Biochemist: Which surface of the response regulator SirA, from Gammaproteobacteria, does this antibody Fv cover?

The target is: MPTFDKELDTSGLNCPMPVMKTKKMLQSLEAGQVLHLLATDVGTKSDIPALVNKTGDQIVETSEEGGKFHFYIRKAS

The starting binder is: VH: QVQLVQSGAEVKKPGASVKVSCKAFGYSIIDDYIHWVRQAPGQGLEWVGWILAVNGYTNYAQKFQGRVTMTRDTSISTAYMELSRLRSDDTAVYYCARQYWTTFYFDIWGQGTMVTVSS VL: DIQMTQSPSSVSASVGDRVTIACRASESVEEAVNWYQQRPGKAPQLLIYAADNLYSGVPSRFSGSGSGTDFTLTINSLQPEDFATYYCQQYYYKPTTFGGGTKLEIK

Co-folded model of the target and the binder:
Amino acid sequence: MPTFDKELDTSGLNCPMPVMKTKKMLQSLEAGQVLHLLATDVGTKSDIPALVNKTGDQIVETSEEGGKFHFYIRKAS
Amino acid sequence: QVQLVQSGAEVKKPGASVKVSCKAFGYSIIDDYIHWVRQAPGQGLEWVGWILAVNGYTNYAQKFQGRVTMTRDTSISTAYMELSRLRSDDTAVYYCARQYWTTFYFDIWGQGTMVTVSS
Amino acid sequence: DIQMTQSPSSVSASVGDRVTIACRASESVEEAVNWYQQRPGKAPQLLIYAADNLYSGVPSRFSGSGSGTDFTLTINSLQPEDFATYYCQQYYYKPTTFGGGTKLEIK
Repeated sequence: MPTFDKELDTSGLNCPMPVMKTKKMLQSLEAGQVLHLLATDVGTKSDIPALVNKTGDQIVETSEEGGKFHFYIRKAS
Repeated sequence: QVQLVQSGAEVKKPGASVKVSCKAFGYSIIDDYIHWVRQAPGQGLEWVGWILAVNGYTNYAQKFQGRVTMTRDTSISTAYMELSRLRSDDTAVYYCARQYWTTFYFDIWGQGTMVTVSS
Repeated sequence: DIQMTQSPSSVSASVGDRVTIACRASESVEEAVNWYQQRPGKAPQLLIYAADNLYSGVPSRFSGSGSGTDFTLTINSLQPEDFATYYCQQYYYKPTTFGGGTKLEIK
């Protein structure tokens, strides 16, 4: 389990709310910080990678556990 | 000009299936959620589900789980909704509507497809 | 699921009137509410998104307000083409849900 600096739990939220909240949180992070994102909307499996591609940030790990999707996202320098 | 164009009206008997198409013109659906929303005569809007065109992931309202299948063919910018084991209370106009993946509204709607289920 | 309760279910009004339509969510949905207009025999059309943002091409006589659980759509100086049914929609929680609709009729 990677270490992280901030956590954002979007469980139960509908697309696109997880993507929008993640974008906002990433904008508040400093370079090198890691966001742990929790989501339950299956759309996030496509939308979070697409967001990160556009922002230039990095997904450093993903996992799937108990019906929740986990993303660890490092803010780019 | 972008638009969604749906297949024509269908009349079905109880127990049959129907497959409605929704074709995009003037743009590609690759970045869209395509939602399906139905409206029984004189009634309000009821959400059926969505398909994410890029990968085919779906999400269905619990009421339709097990009876609805949503698919797409991105090479022709077309989404499909198939509803099986039709009942008379499935009689409705079925709309497709697009949500671009970074937005939160349905900005383009198809014209609707009337599906009538009667014995 | 989040219940969206619209009121009134119908309203009669005259051209030039100011009309207010309400929508209440069963839980806070922040600003995640859209409003649609549906003219008879037509598909719904987006009017307002994110509670208070006017969609492109929608006349400025339409406005939205609210956050949390209480939302309103206001039509200033009603026009003949505004006689339609109006729906709110929340998109904060899955599944997305619509209000029951408000039919606006000419008096």

Structural biologist: It covers the loop from G12 to P16, the following helix, and a second helix carrying V42 and D47. Target residues have no prefix, while H: and L: mark the binder's heavy and light chains, each numbered sequentially. All structures and binding outcomes here are computed predictions, not measurements.

Biochemist: My colleague thinks Y to F at position H:33, with T to R at position L:96, weakens binding. Is that true?

Structural biologist: Yes, predicted binding is far weaker. H:Y33 lies against C15 and hydrogen-bonds to D47, while L:T96 only grazes N14. Phenylalanine lacks the bonding hydroxyl and arginine adds bulk and charge, but the variant cannot be placed reliably, and either mutation could be responsible.

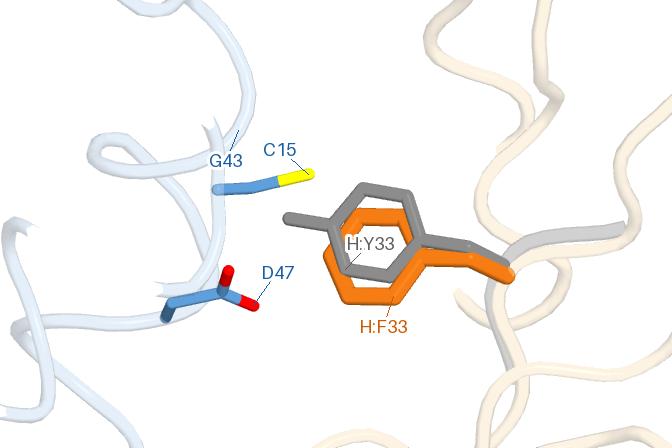
Y to F at position H:33 is overlaid on the starting pose near C15, G43 and D47, with the old side chain gray, the new orange and the target blue. Dashes in these pictures mark polar contacts in a single prediction; some don't hold up in repeat predictions, and the text doesn't count them.

Biochemist: How does W to Y at position H:50 affect the favourability of binding?

Structural biologist: It goes down in the prediction. H:W50 rests on C15 and V42. The tyrosine variant has no dependable pose, so the cause is unclear.

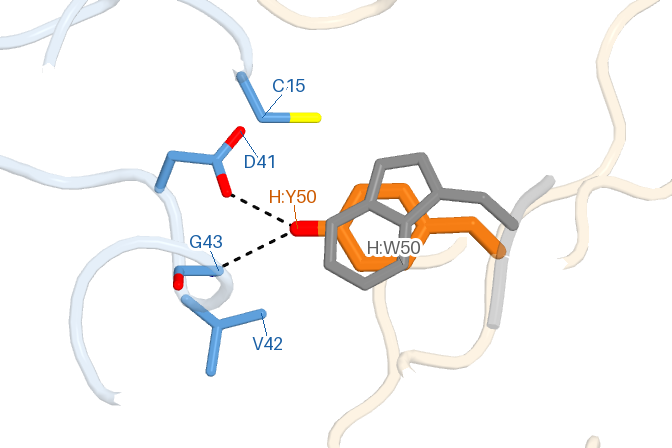
W to Y at position H:50 is shown near C15 and V42.

Biochemist: I only have budget for improvements. Does Y to W at position L:93, with K to S at position L:94, qualify?

Structural biologist: It qualifies: predicted binding rises, making this the parent, the design that further mutations build on. L:W93 covers G12 as well as the tyrosine's partner, L13. L:S94 keeps the lysine's backbone bond to G12 and contact with N14. The broader ring may help, though the mutations come together.

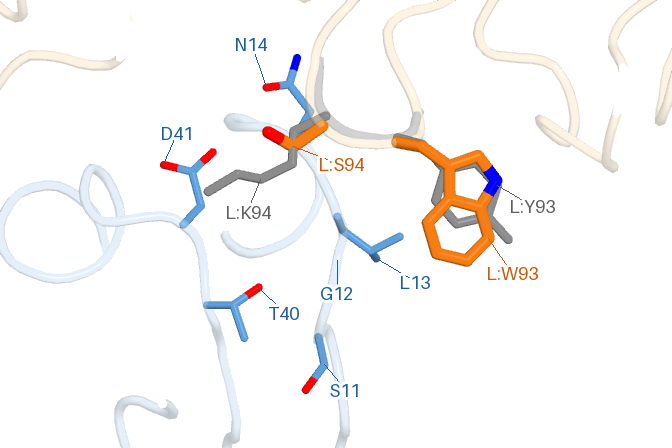
Y to W at position L:93 and K to S at position L:94 are shown beside G12, L13 and N14.

Biochemist: Does Y to H at position H:57 bind more poorly than the parent, as my colleague suspects?

Structural biologist: Yes, far more poorly in the model. H:Y57 sits against V42. A smaller, more polar ring may suit that hydrophobic residue less, but there is no trustworthy pose to confirm it.

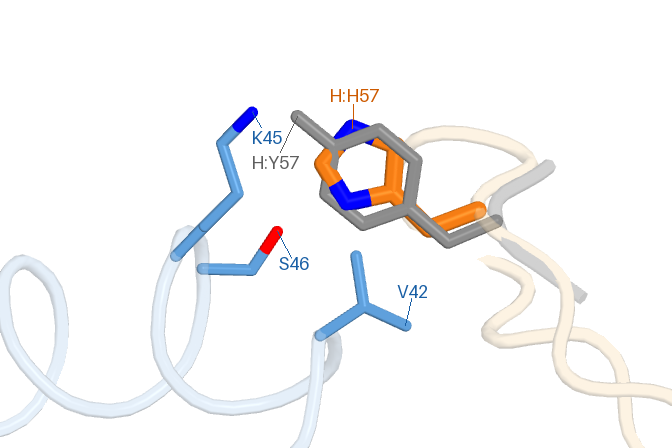
Y to H at position H:57 is shown near V42, K45 and S46.

Biochemist: What does L to R at position H:52 do to the thermodynamics?

Structural biologist: Computed binding becomes more favourable, and this is the new parent. Leucine only brushes S46 and D47, whereas arginine forms a salt bridge with D47. Pairing with that negative charge probably explains the gain.

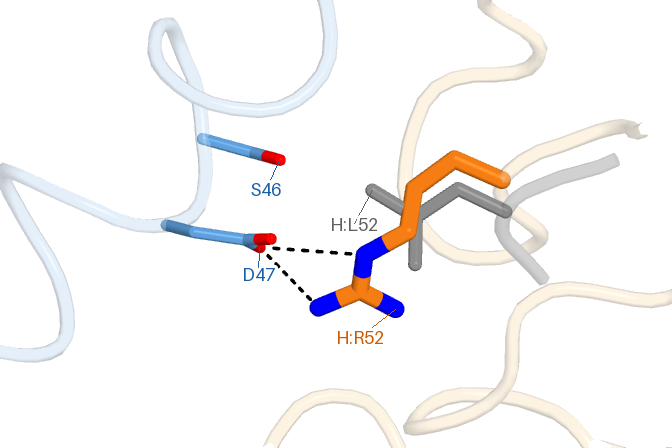
L to R at position H:52 is shown beside S46 and D47.

Biochemist: Is Y to M at position L:92, with W to Y at position L:93, worth funding?

Structural biologist: No, predicted binding falls sharply. L:M92 retains L13, M17 and the backbone bond to N14, but loses K21. L:Y93 keeps L13 but loses G12, and neighbouring L:Y91 loses its backbone hydrogen bond to N14. The loop seems to loosen, though I cannot separate the two effects.

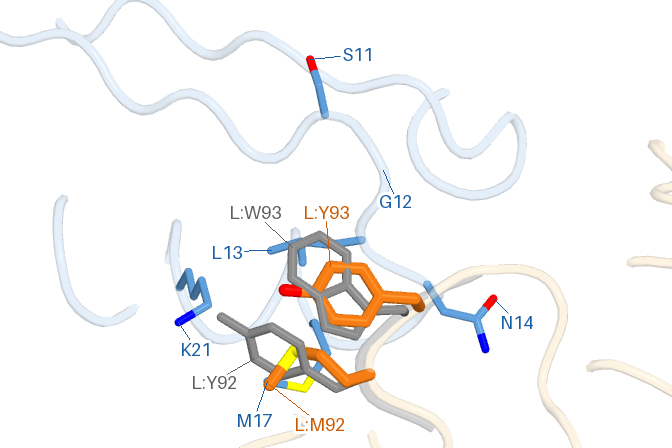
Y to M at position L:92 and W to Y at position L:93 are shown near G12, L13, M17 and K21.

Biochemist: My colleague expects weaker binding from R to H at position H:52. Do you agree?

Structural biologist: Yes, that is the prediction. Histidine hydrogen-bonds to S46 and D47, but the salt bridge disappears. Bonds from a mostly neutral ring apparently do not replace the charge pair.

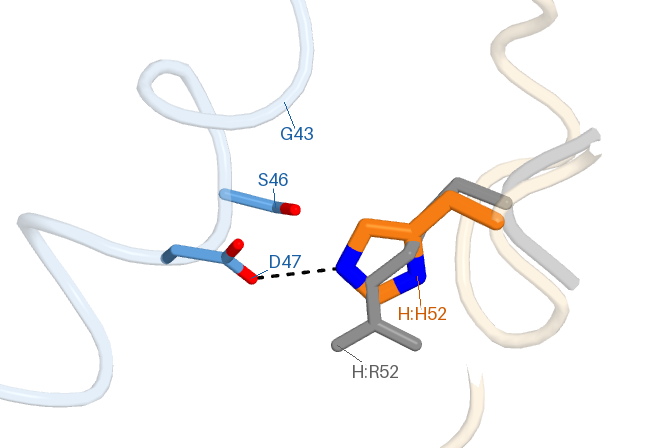
R to H at position H:52 is shown with G43, S46 and D47.

Biochemist: How does favourability respond to W to V at position L:93?

Structural biologist: It is predicted to fall. Valine only skims G12 and L13, where tryptophan fits closely. The backbone bonds from L:Y91 to N14 and L:S94 to G12 also go, as does L:Y92's contact with K21, suggesting that the large ring steadies its neighbours.

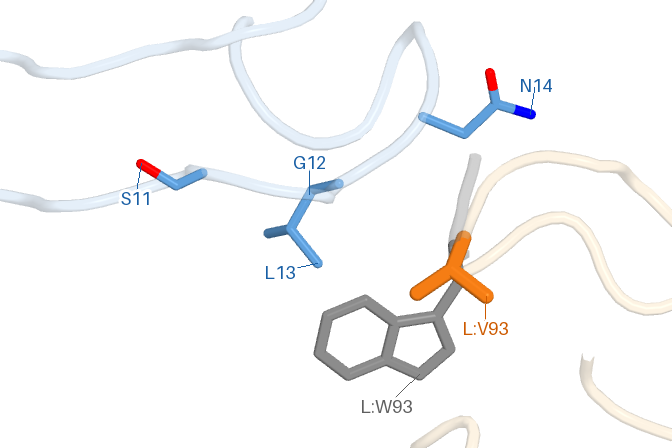
W to V at position L:93 is shown along S11 to N14.

Biochemist: Does Y to W at position L:92 earn a place in my budget?

Structural biologist: It doesn't; modelled binding goes down. Tryptophan keeps the contacts with L13, N14, M17 and K21, but L:E30 loses its salt bridge to K21 and H:F104 loses M20. The extra bulk may disturb the surrounding fit.

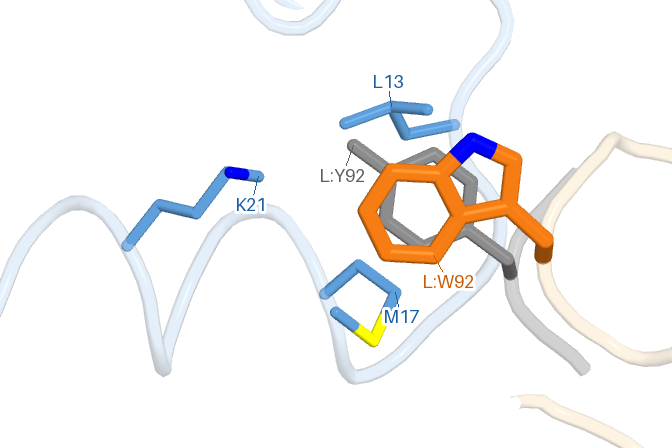
Y to W at position L:92 is shown with L13, M17 and K21.

Biochemist: Is my colleague correct that N to A at position H:55 weakens binding?

Structural biologist: No, predicted binding is stronger, so the mutation is carried forward. Both residues merely graze S46, but H:W50 now settles against C15 and H:Y57 against S46. The benefit may be indirect, with a small side chain giving those rings room.

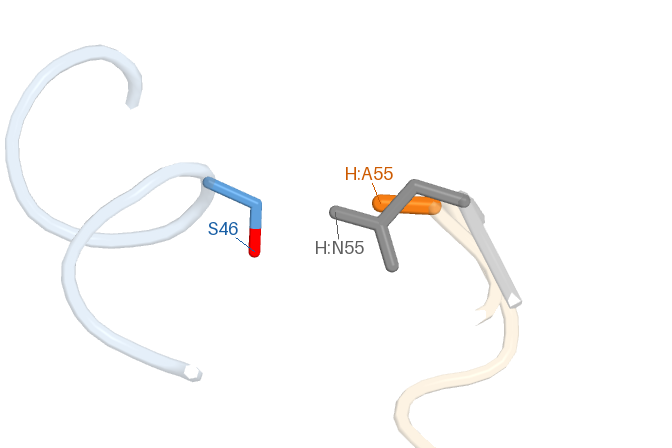
N to A at position H:55 is shown beside S46.

Biochemist: What is the thermodynamic effect of W to P at position L:93?

Structural biologist: Binding is computed to be far less favourable. A backbone hydrogen bond to N14 appears, but the packing against G12 and L13 goes, and L:Y92 loses K21. As with valine, the missing ring probably matters, and proline's rigidity may add to the cost.

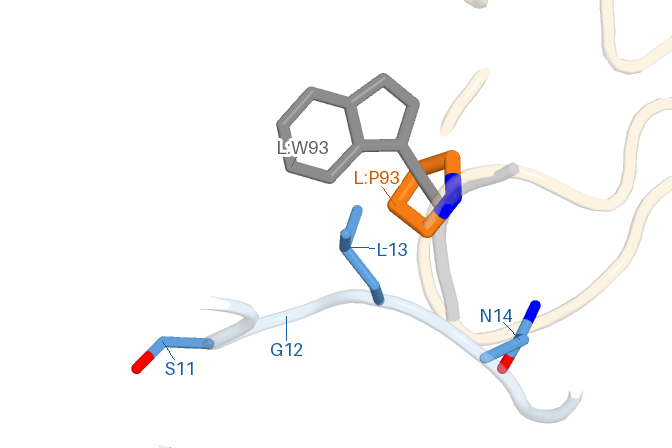
W to P at position L:93 is shown along S11 to N14.

Biochemist: Would Y to F at position L:91 qualify for funding?

Structural biologist: It would: expected binding rises, and it becomes the parent. Tyrosine contacts M17 and makes a backbone bond to N14, while phenylalanine lies against P16 instead. H:Q99 also gains a hydrogen bond to the C15 backbone, and H:W101 reaches V19. A ring without a hydroxyl may better suit the nonpolar P16.

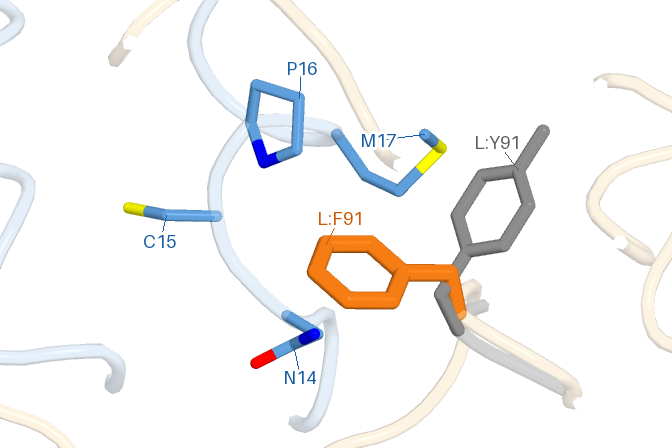
Y to F at position L:91 is shown along N14 to M17.

Biochemist: My colleague thinks F to G at position H:104 binds more poorly. Your opinion?

Structural biologist: It binds more strongly in the prediction, and is kept. Phenylalanine contacts P16, M17 and M20, whereas glycine scarcely reaches P16. H:W50 regains the C15 contact that the parent lacks, while H:Q99 loses its bond there. These contacts do not readily explain the gain.

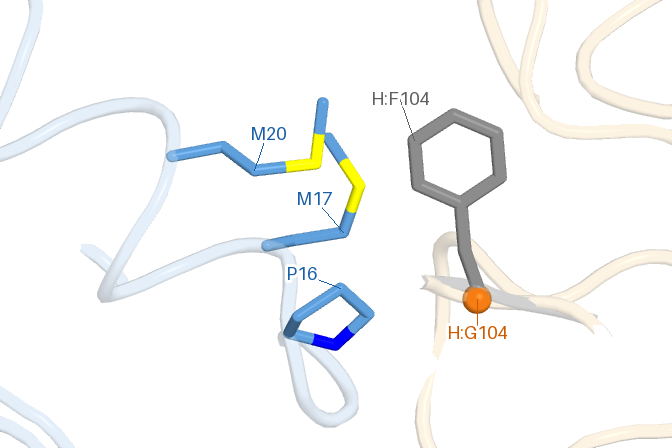
F to G at position H:104 is shown near P16, M17 and M20.

Biochemist: How is favourability affected by Y to W at position H:33?

Structural biologist: It drops steeply in the model. Tryptophan touches C15 and G43 but gives up both packing and hydrogen bonding with D47, although H:R52 now packs there. Together with the phenylalanine variant, this suggests that tyrosine's hydroxyl matters.

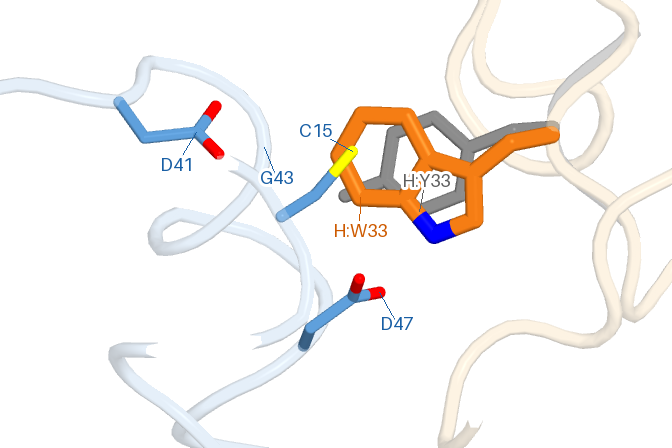
Y to W at position H:33 is shown with C15, G43 and D47.

Biochemist: Should I spend anything on S to G at position L:94?

Structural biologist: No, predicted binding is flat, so serine stays. Glycine loses the N14 contact but keeps the backbone bond to G12, which needs no side chain.

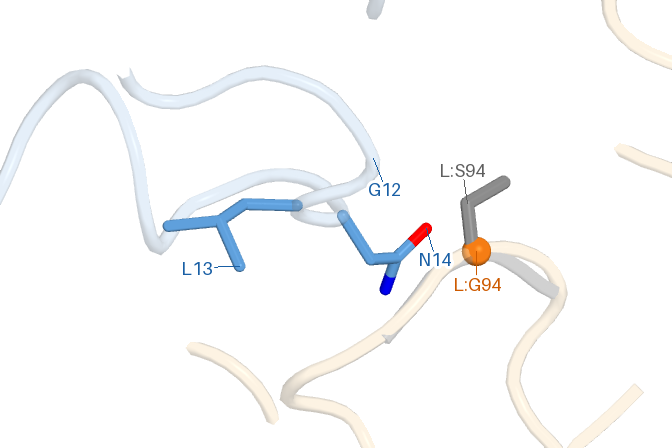
S to G at position L:94 is shown beside G12, L13 and N14.

Biochemist: Does W to S at position H:50 weaken binding, as my colleague believes?

Structural biologist: No, computed binding is comparable, and the parent stays. Serine gives up C15 and V42, while H:N59 gains a hydrogen bond to D41 that may compensate. Smaller size alone therefore cannot explain the tyrosine result.

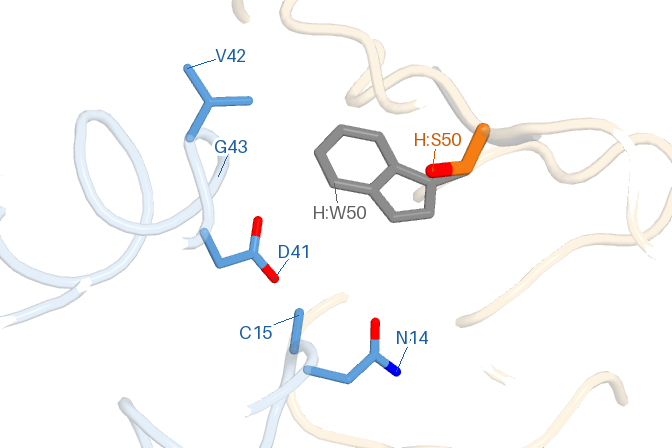
W to S at position H:50 is shown near C15, D41 and V42.

Biochemist: What happens to favourability with Q to I at position H:99 and T to S at position L:96?

Structural biologist: It is predicted to decline. Isoleucine loses glutamine's faint contacts with C15 and P16, serine grazes N14 as threonine does, and H:W50 loses C15. Neither mutation can be singled out.

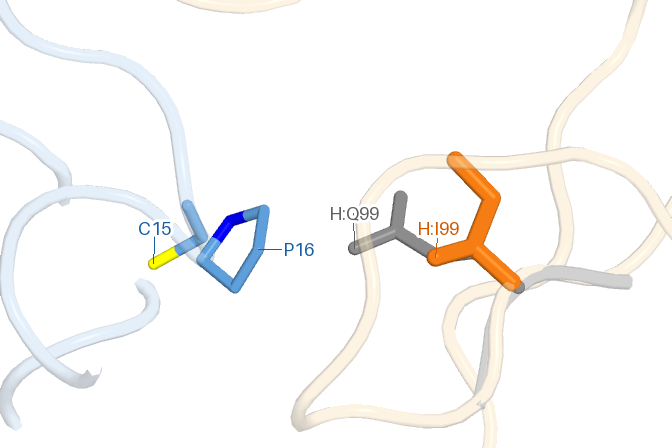
Q to I at position H:99 is shown near C15 and P16.

Biochemist: Which design comes out best, and what does this target want?

Structural biologist: The best carries H:R52, H:A55, H:G104, L:F91, L:W93 and L:S94. It has a confidently modelled interface and is predicted to bind far better than the start: VH: QVQLVQSGAEVKKPGASVKVSCKAFGYSIIDDYIHWVRQAPGQGLEWVGWIRAVAGYTNYAQKFQGRVTMTRDTSISTAYMELSRLRSDDTAVYYCARQYWTTGYFDIWGQGTMVTVSS VL: DIQMTQSPSSVSASVGDRVTIACRASESVEEAVNWYQQRPGKAPQLLIYAADNLYSGVPSRFSGSGSGTDFTLTINSLQPEDFATYYCQQFYWSPTTFGGGTKLEIK

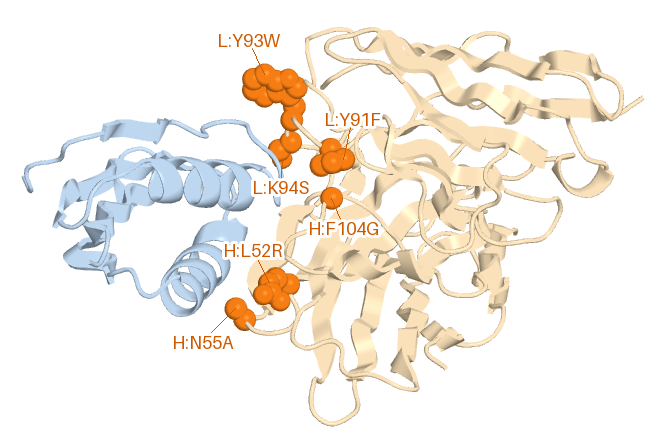
The whole complex shows the target in pale blue and the binder in pale orange, with side chains changed from the start as orange spheres.

The predictions favour meeting D47 with both a hydroxyl from H:Y33 and a positive charge from H:R52. They favour aromatic rings on the helices, with H:Y57 against V42, K45 and S46, and H:W101 against V19, A50 and L51. Along the target's loop, they favour L:F91 on P16, L:Y92 on L13 and L:W93 over G12 and L13, with backbone bonds to G12 and N14 and, nearby, L:E30 paired with K21.

Small residues suit H:55 and H:104, while L:94 tolerates glycine and H:50 tolerates serine but not tyrosine. The predictions advise against replacing H:Y33 or L:Y92, putting histidine at H:52 or H:57, or trading L:W93 for valine or proline.